Student: The target is hemerythrin, an oxygen-carrying iron protein. Where does this nanobody sit on it?

Target sequence: MGFEIPEPFVWDESFMVFYEELDEEHKGLFQACFDMSKDKTSKKALEKFQQVISDHFVNEETYMIRAIYPALMPHKRQHDAFLHKIEDWEAPVSDVDVIFAKDWLVNHIKTTDFKYIGKLYHAKGVTDR

Starting nanobody: EVQLVESGGGLVQAGESLRLSCAASGSIANAEFLGWYRQPPGKQREGVAAILRSGKTYYAESVKGRFAISKANAKNTVYLQMNSLRPEDTAVYYCKVILGYHEYWGQGTQVTVSS

Here is the predicted structure of the unmutated complex.
């Protein structure tokens, strides 16, 4: 079952994973995707989206490493697959590809990321808040 | 592990309709993404239509109101109904399916719309 894509595409508290830095990064993913969707001809907006995604995946995986999270590998496989899919995108980005990215973000957070709630508490600074 | 075969392309006059089919070798009922893409001559491939796991459909602005994507899970087939075709719709059309971690593409079917 898929999750509703918010309109406008903005992070809300239904996406919260309860790790302050990761929640802030998720807000940034929504913002970068929204900005790309509003100017699909902008190479800069596309590259920003790709960069923010990549940086977030590295940091999120680091949280999982520090917590010795058992499902790190299947989680990382989803990250790598998404990066591979978007790495060859060129501006102008199609409406369909933007929808693919939005849907992926929503479902990834609410299915895969939600599984780590309460399980990343070993990493200092991840579980502080 | 999933193979996709597109069919239904051809040469048509502007204003006519075509229906494309994409037959999958395995179940598409749980696919995260079912989509149609097209590559016009000398241009990059672009997304045309999609069905998400929720069942919601999305379209490129250039085809809204003219094209309709649908699926038949029992037949493992994705369709693209293309109405009011224009010469600029001329392209090779590809279907794409995402199941789990894997992305699958068909080999494409040519659609040519003459004025």
């Amino acid at each position: 079952m898929g999750f509703e894509i918010p309109e406008p595409f903005v992070w809300d508290e239904s996406f919260m994973v309860f790790y302050e830095e990761l929640d802030e990064e998720h807000k940034g993913l929504f913002q970068a995707c929204f900005d790309m969707s509003k100017d699909k001809t902008s190479k800069k907006a596309l590259e920003k989206f790709q960069q923010v995604i990549s940086d977030h995946f590295v940091n999120e995986e680091t949280y999982m490493i520090r917590a010795i999270y058992p499902a790190l590998m299947p989680h990382k496989r989803q990250h790598d697959a998404f990066l591979h899919k978007i790495e060859d995108w060129e501006a102008p980005v199609s409406d369909v590809d933007v929808i693919f990215a939005k849907d992926w973000l929503v479902n990834h957070i609410k299915t895969t990321d939600f599984k780590y709630i309460g399980k990343l508490y070993h990493a200092k600074g991840v579980t502080d808040r | 592990e999933v193979q996709l075969v597109e069919s239904g392309g051809g040469l048509v006059q502007a204003g006519e309709s075509l229906r494309l089919s994409c037959a999958a070798s395995g179940s598409i009922a749980n696919a995260e993404f079912l989509g149609w893409y097209r590559q016009p001559p000398g241009k990059q491939r672009e997304g045309v239509a999609a069905i998400l796991r929720s069942g919601k459909t999305y379209y490129a602005e250039s085809v809204k109101g003219r094209f309709a994507i649908s699926k038949a899970n029992a037949k493992n087939t994705v369709y693209l109904q293309m109405n009011s075709l224009r010469p600029e719709d001329t392209a090779v059309y590809y279907c794409k399916v995402i199941l789990g971690y894997h992305e699958y593409w068909g080999q494409g079917t040519q659609v040519t719309v003459s004025s």

Tutor: Mostly against helices, where the target's hydrophobic V96, I99 and F100 lie among charged residues such as K85, D97 and D103. Numbering runs sequentially along each chain, not by an antibody scheme. All structures and binding outcomes here are computed, and none has been tested by experiment.

Student: The starting design is our first reference. What does R53G do? That CDR2 arginine touches the target's M1 and G2.

Tutor: Predicted affinity is about level, so the reference stays. The pose changes and glycine makes no lasting contact, which suggests the arginine's contacts are dispensable.

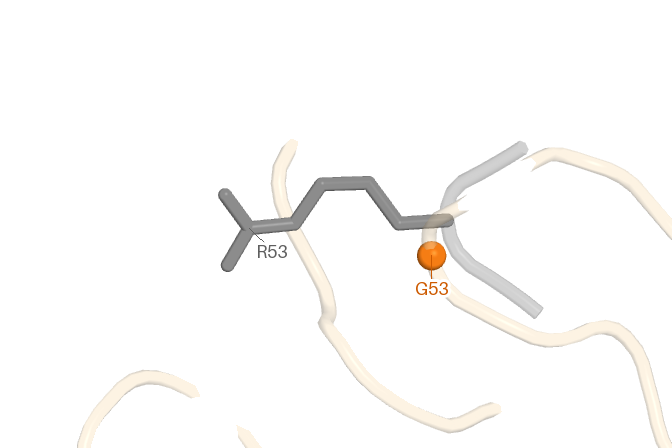
R53G, with the old binder laid onto the new pose and no target residue near enough to draw; close-ups show old side chains gray, new ones orange and target residues blue. In every panel, a dashed line is a polar contact in that particular model; the description keeps to bonds found in a majority of the models.

Student: Next door, S54 rests against the target's G2. What about S54N?

Tutor: It is predicted to weaken binding. No reliable pose emerges; perhaps the larger amide fits poorly beside the target's N-terminus.

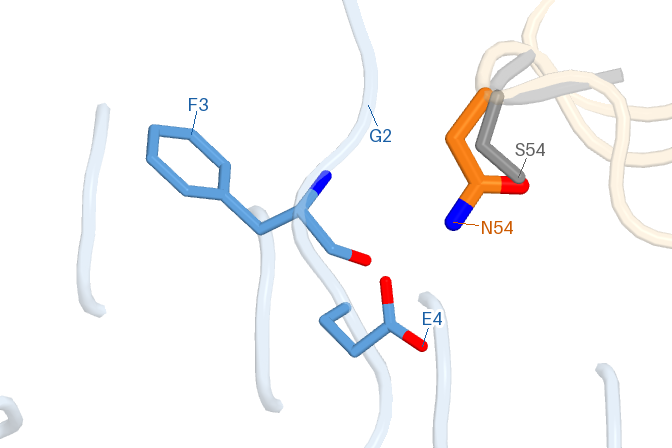
S54N overlaid on the earlier pose, with target G2, F3 and E4.

Student: H102 in CDR3 has no lasting target contact. And H102Y?

Tutor: Predicted affinity rises sharply, and this variant becomes the reference. The tyrosine makes no lasting contact either, but the binder's Y101 gains the target's A81. The binder's E103 loses its packing against target K85, and framework E61 leaves target D95, giving up a backbone hydrogen bond but escaping a like charge. The benefit seems indirect, perhaps through the shape of CDR3.

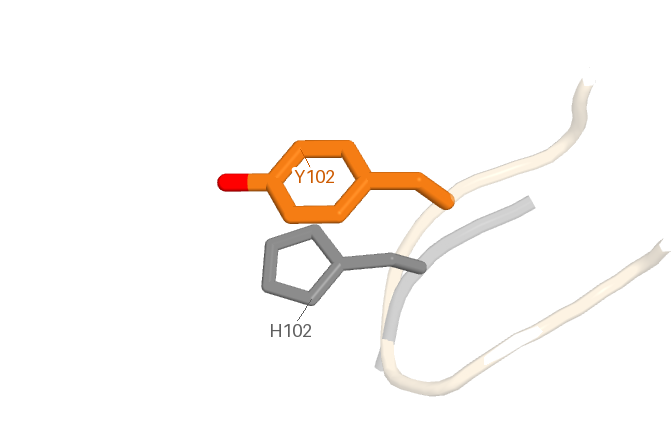
H102Y, with no target residue near enough to draw.

Student: Y101 now lies against the target's R77, Q78 and A81. What happens with Y101H?

Tutor: That is computed to be strongly unfavorable. Histidine keeps only Q78, and framework Y37 loses its packing against target D97. The smaller ring probably cannot span this stretch of helix.

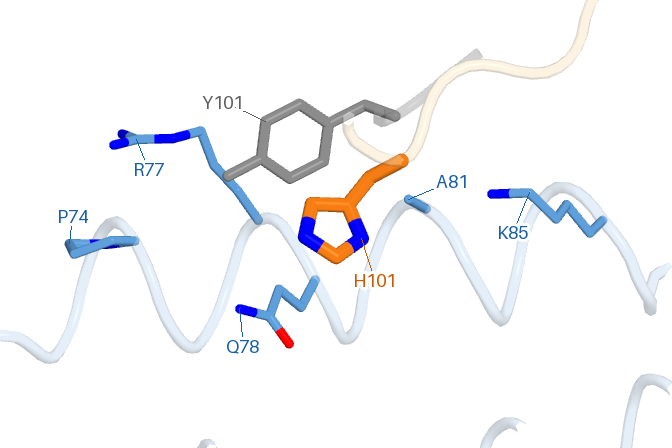
Y101H, with target P74, R77, Q78, A81 and K85.

Student: L52 in CDR2 contacts the target's I99 and D103. How does L52W fare?

Tutor: Predicted affinity falls steeply, and the complex has no dependable pose. Tryptophan is hydrophobic too, but may be too bulky here.

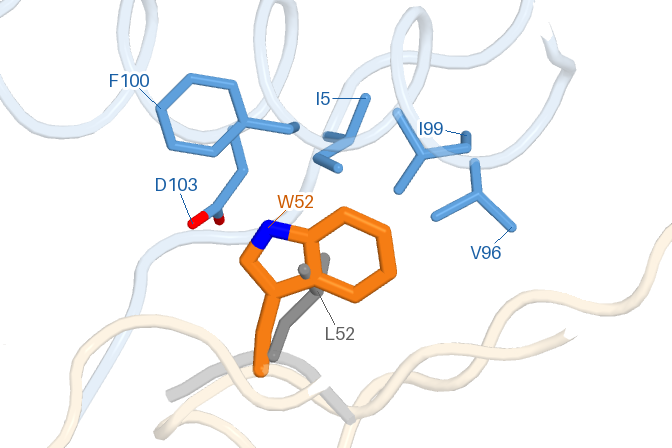
L52W overlaid on the earlier pose, with target I5, V96, I99, F100 and D103.

Student: And L52K, at the same leucine beside target I99 and D103?

Tutor: This is also predicted to weaken binding greatly, with no settled pose. Lysine could in principle pair with D103, but would put a charge beside I99. Together, the two variants suggest a need for a medium-sized nonpolar side chain.

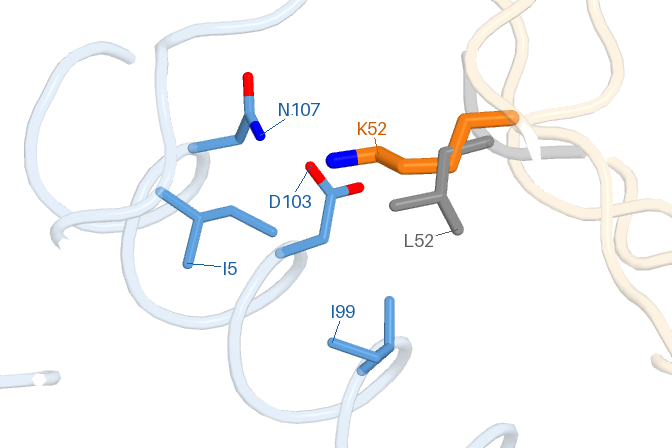
L52K overlaid on the earlier pose, with target I5, I99, D103 and N107.

Student: The binder's Y58 also leans on target I99. What does Y58V do?

Tutor: It is computed to be highly unfavorable, and the binder cannot be placed with confidence. Valine is probably too short to cover I99 as the ring does.

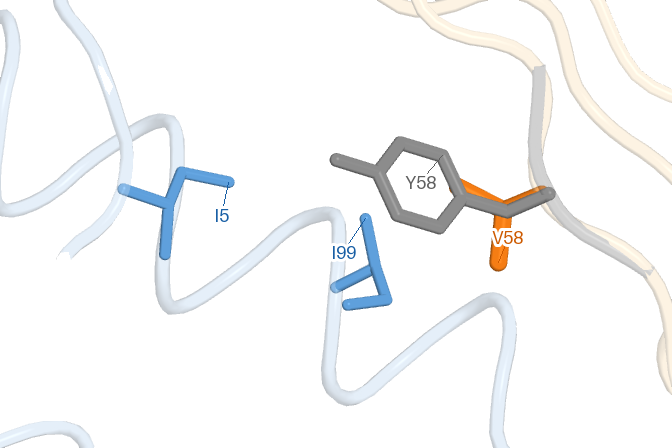
Y58V overlaid on the earlier pose, with target I5 and I99.

Student: I98 in CDR3 touches the target's K85 and F100. What about I98L?

Tutor: Predicted affinity falls a long way, leaving no trustworthy pose. The two residues are isomers, so shape is the likely issue: isoleucine branches nearer the backbone, which may suit both this contact and the strand carrying it.

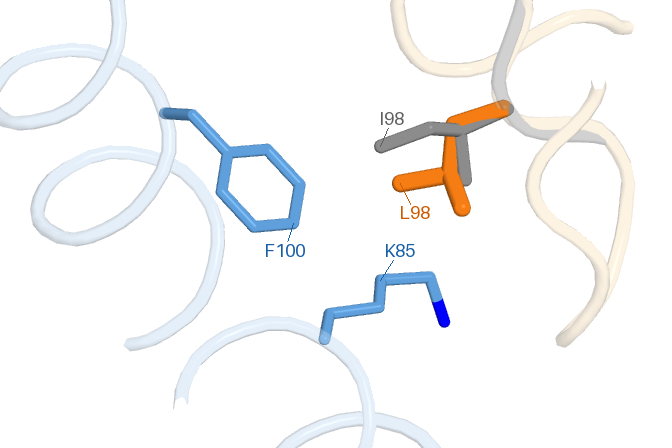
I98L overlaid on the earlier pose, with target K85 and F100.

Student: F33 in CDR1 sits against the target's V96 and F100. And F33Y?

Tutor: The substitution is predicted to weaken binding severely, and the pose becomes uncertain. The added hydroxyl may lack room or a polar partner on this hydrophobic patch.

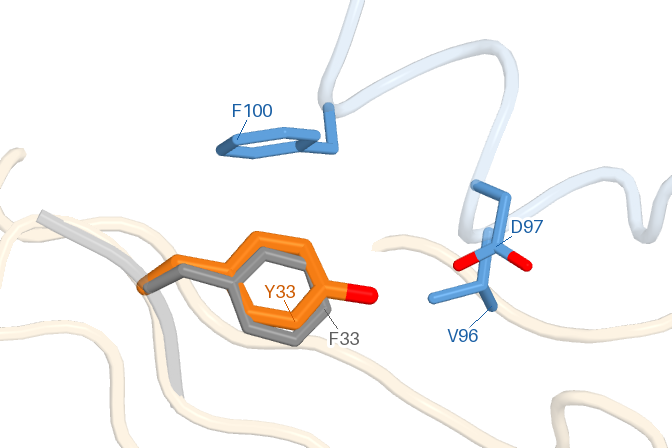
F33Y overlaid on the earlier pose, with target V96, D97 and F100.

Student: The binder's G100, in CDR3, only grazes target K85. What comes of G100E?

Tutor: A large fall in predicted affinity, with no reliable pose. A nearby lysine does not guarantee a salt bridge, and the loop may need backbone angles that glycine adopts most easily.

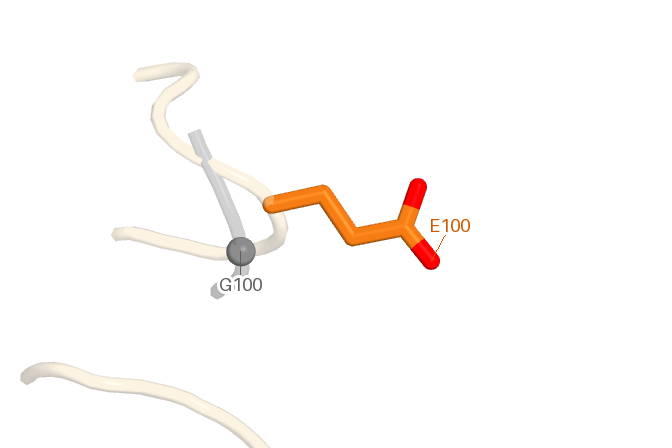
G100E, with no target residue near enough to draw.

Student: Back to the binder's F33, over target V96 and F100. What about F33V?

Tutor: It is computed to be very unfavorable, and no convincing pose appears. Valine is nonpolar but covers less surface. Taken with F33Y, this suggests that both the size and the nonpolar edge of phenylalanine matter.

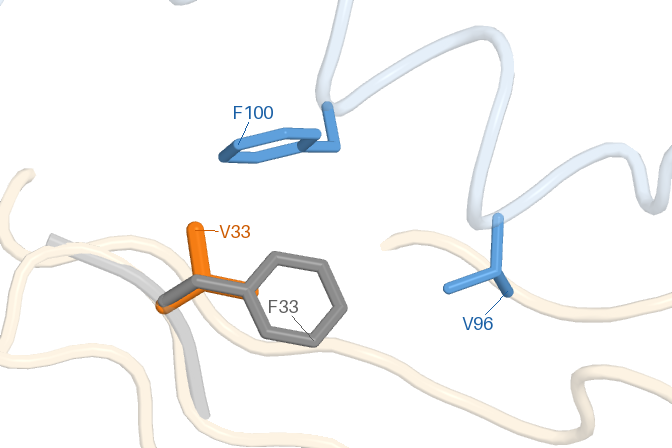
F33V overlaid on the earlier pose, with target V96 and F100.

Student: In the current reference, R53 just brushes the target's N107. How does R53T do?

Tutor: Predicted affinity falls sharply, and the pose is in doubt. So slight a contact does not explain this, especially as glycine is tolerated in the starting design.

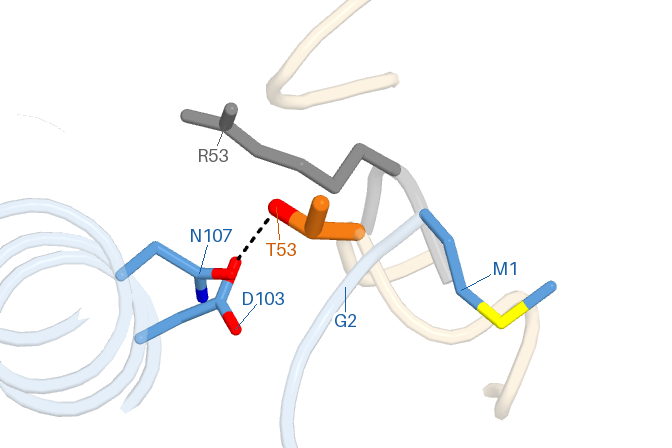
R53T, with target M1, G2, D103 and N107.

Student: The binder's E103, in CDR3, has only a glancing contact with target K85. What does E103I do?

Tutor: It is predicted to strengthen binding and joins H102Y in the reference. Isoleucine lies against K85, the binder's G100 gains a backbone hydrogen bond to that lysine, and E32 in CDR1 forms a salt bridge with it while touching target F100. Framework Y37 loses its packing against target D97. Isoleucine plausibly suits the lysine's hydrocarbon stem, leaving the charged tip to E32.

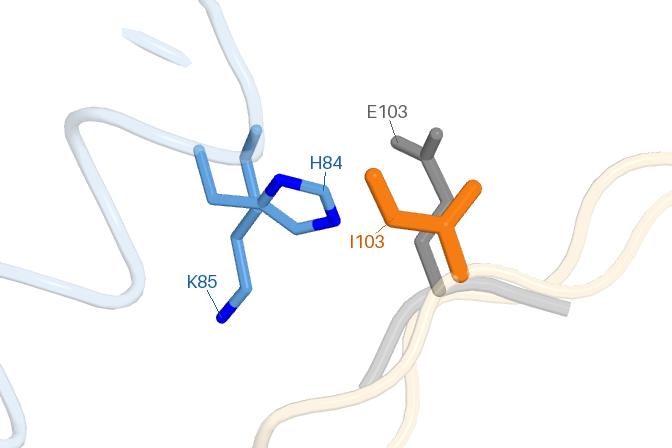
E103I, with target H84 and K85.

Student: The binder's L99, also in CDR3, has no lasting target contact. What about L99G?

Tutor: Predicted affinity rises, so this substitution is carried forward too. G99 makes a backbone hydrogen bond to target K85, and the binder's K56 regains a salt bridge with target E4, though E32 slips off target F100. Glycine may let the loop turn its backbone toward the lysine.

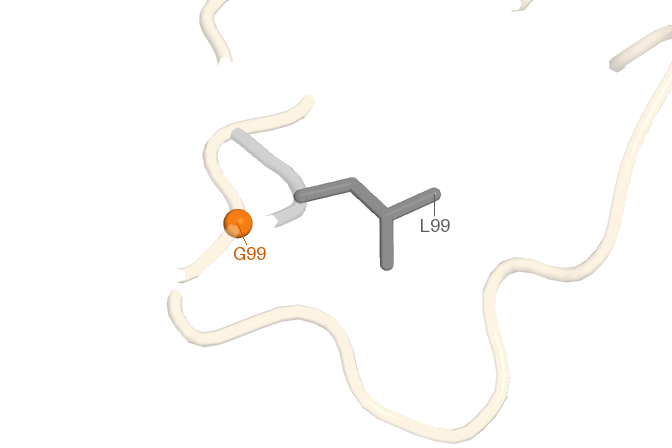
L99G, with no target residue near enough to draw.

Student: R53 now holds no steady contact with the target. And R53Y?

Tutor: Predicted affinity is essentially unchanged, and the reference stands. Tyrosine reaches the target's M1, but the salt bridge from binder K56 to target E4 disappears, so the two may offset each other.

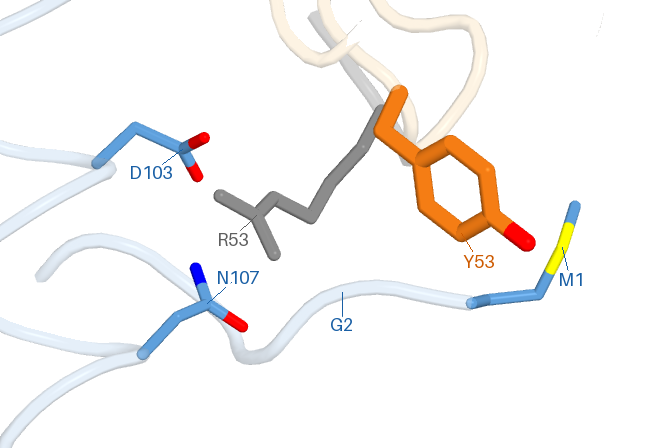
R53Y, with target M1, G2, D103 and N107.

Student: What about R53S, replacing that same unengaged arginine?

Tutor: It is computed to be unfavorable. Serine only skims the target's M1, G2 and D103. Both small hydroxyl residues fare poorly here while glycine and tyrosine are neutral, albeit against differing references, and the contacts do not say why.

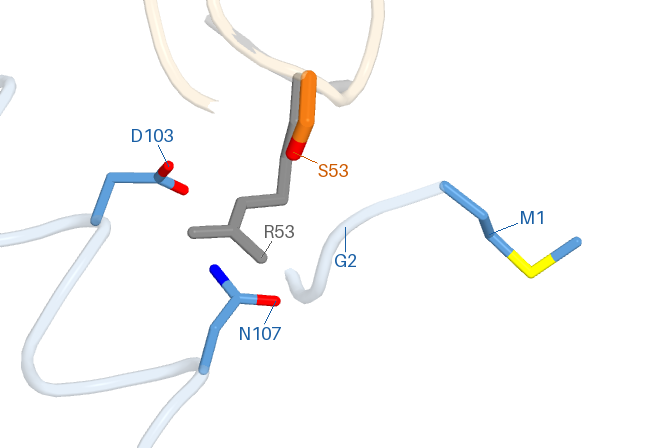
R53S, with target M1, G2, D103 and N107.

Student: The binder's G99 hydrogen-bonds to target K85 through its backbone. What does G99N do?

Tutor: It is predicted to weaken binding. Asparagine makes no lasting contact. The binder's E32 returns to target F100, but F33 loses target V96 and K56 loses target E4. Neither leucine nor asparagine makes the backbone bond, so the loop seems to fit best without a side chain here.

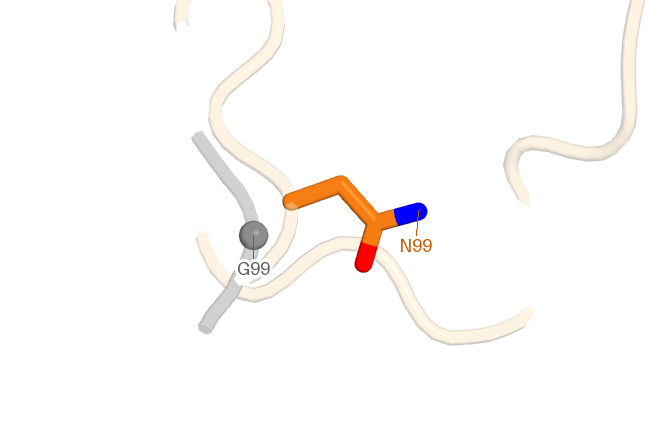
G99N, with no target residue near enough to draw.

Student: Which design comes out best overall?

Tutor: The one combining H102Y, E103I and L99G, all in CDR3. Its predicted affinity is far above that of the start, and its interface is modelled with confidence.

Final sequence: EVQLVESGGGLVQAGESLRLSCAASGSIANAEFLGWYRQPPGKQREGVAAILRSGKTYYAESVKGRFAISKANAKNTVYLQMNSLRPEDTAVYYCKVIGGYYIYWGQGTQVTVSS

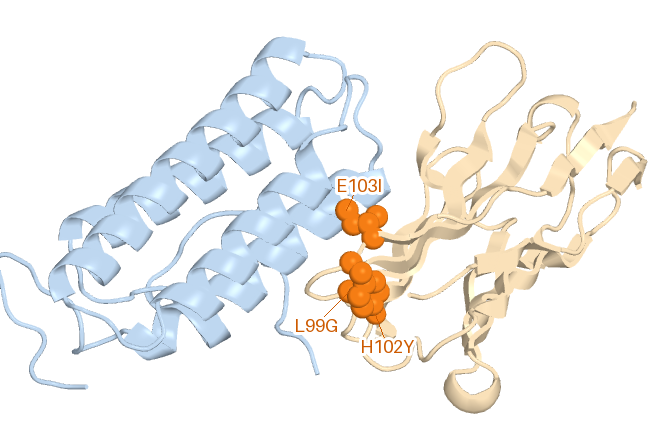
The final complex, with the target pale blue, the binder pale orange and the side chains that differ from the start as orange spheres.

Student: So what does this target want from a binder?

Tutor: The predictions favor closely fitted cover for its hydrophobic patch: phenylalanine at binder position 33 over V96 and F100, isoleucine at 98 against F100, and leucine at 52 with tyrosine at 58 over I99.

They also favor surrounding the target's K85 with a salt bridge from E32, backbone hydrogen bonds from G99 and G100, and nonpolar contact from I98 and I103, the latter also reaching target H84. Tyrosine is preferred at binder position 101, spanning target R77, Q78 and A81, and at 102, apparently for an indirect reason. The binder's Y37 and K56 add polar links to target D97 and E4.

The predictions argue against resizing, reshaping or adding polarity to the residues over the hydrophobic patch, even conservatively. They also disfavor replacing the two CDR3 glycines, shrinking Y101, or putting serine or threonine at binder position 53 or asparagine at 54.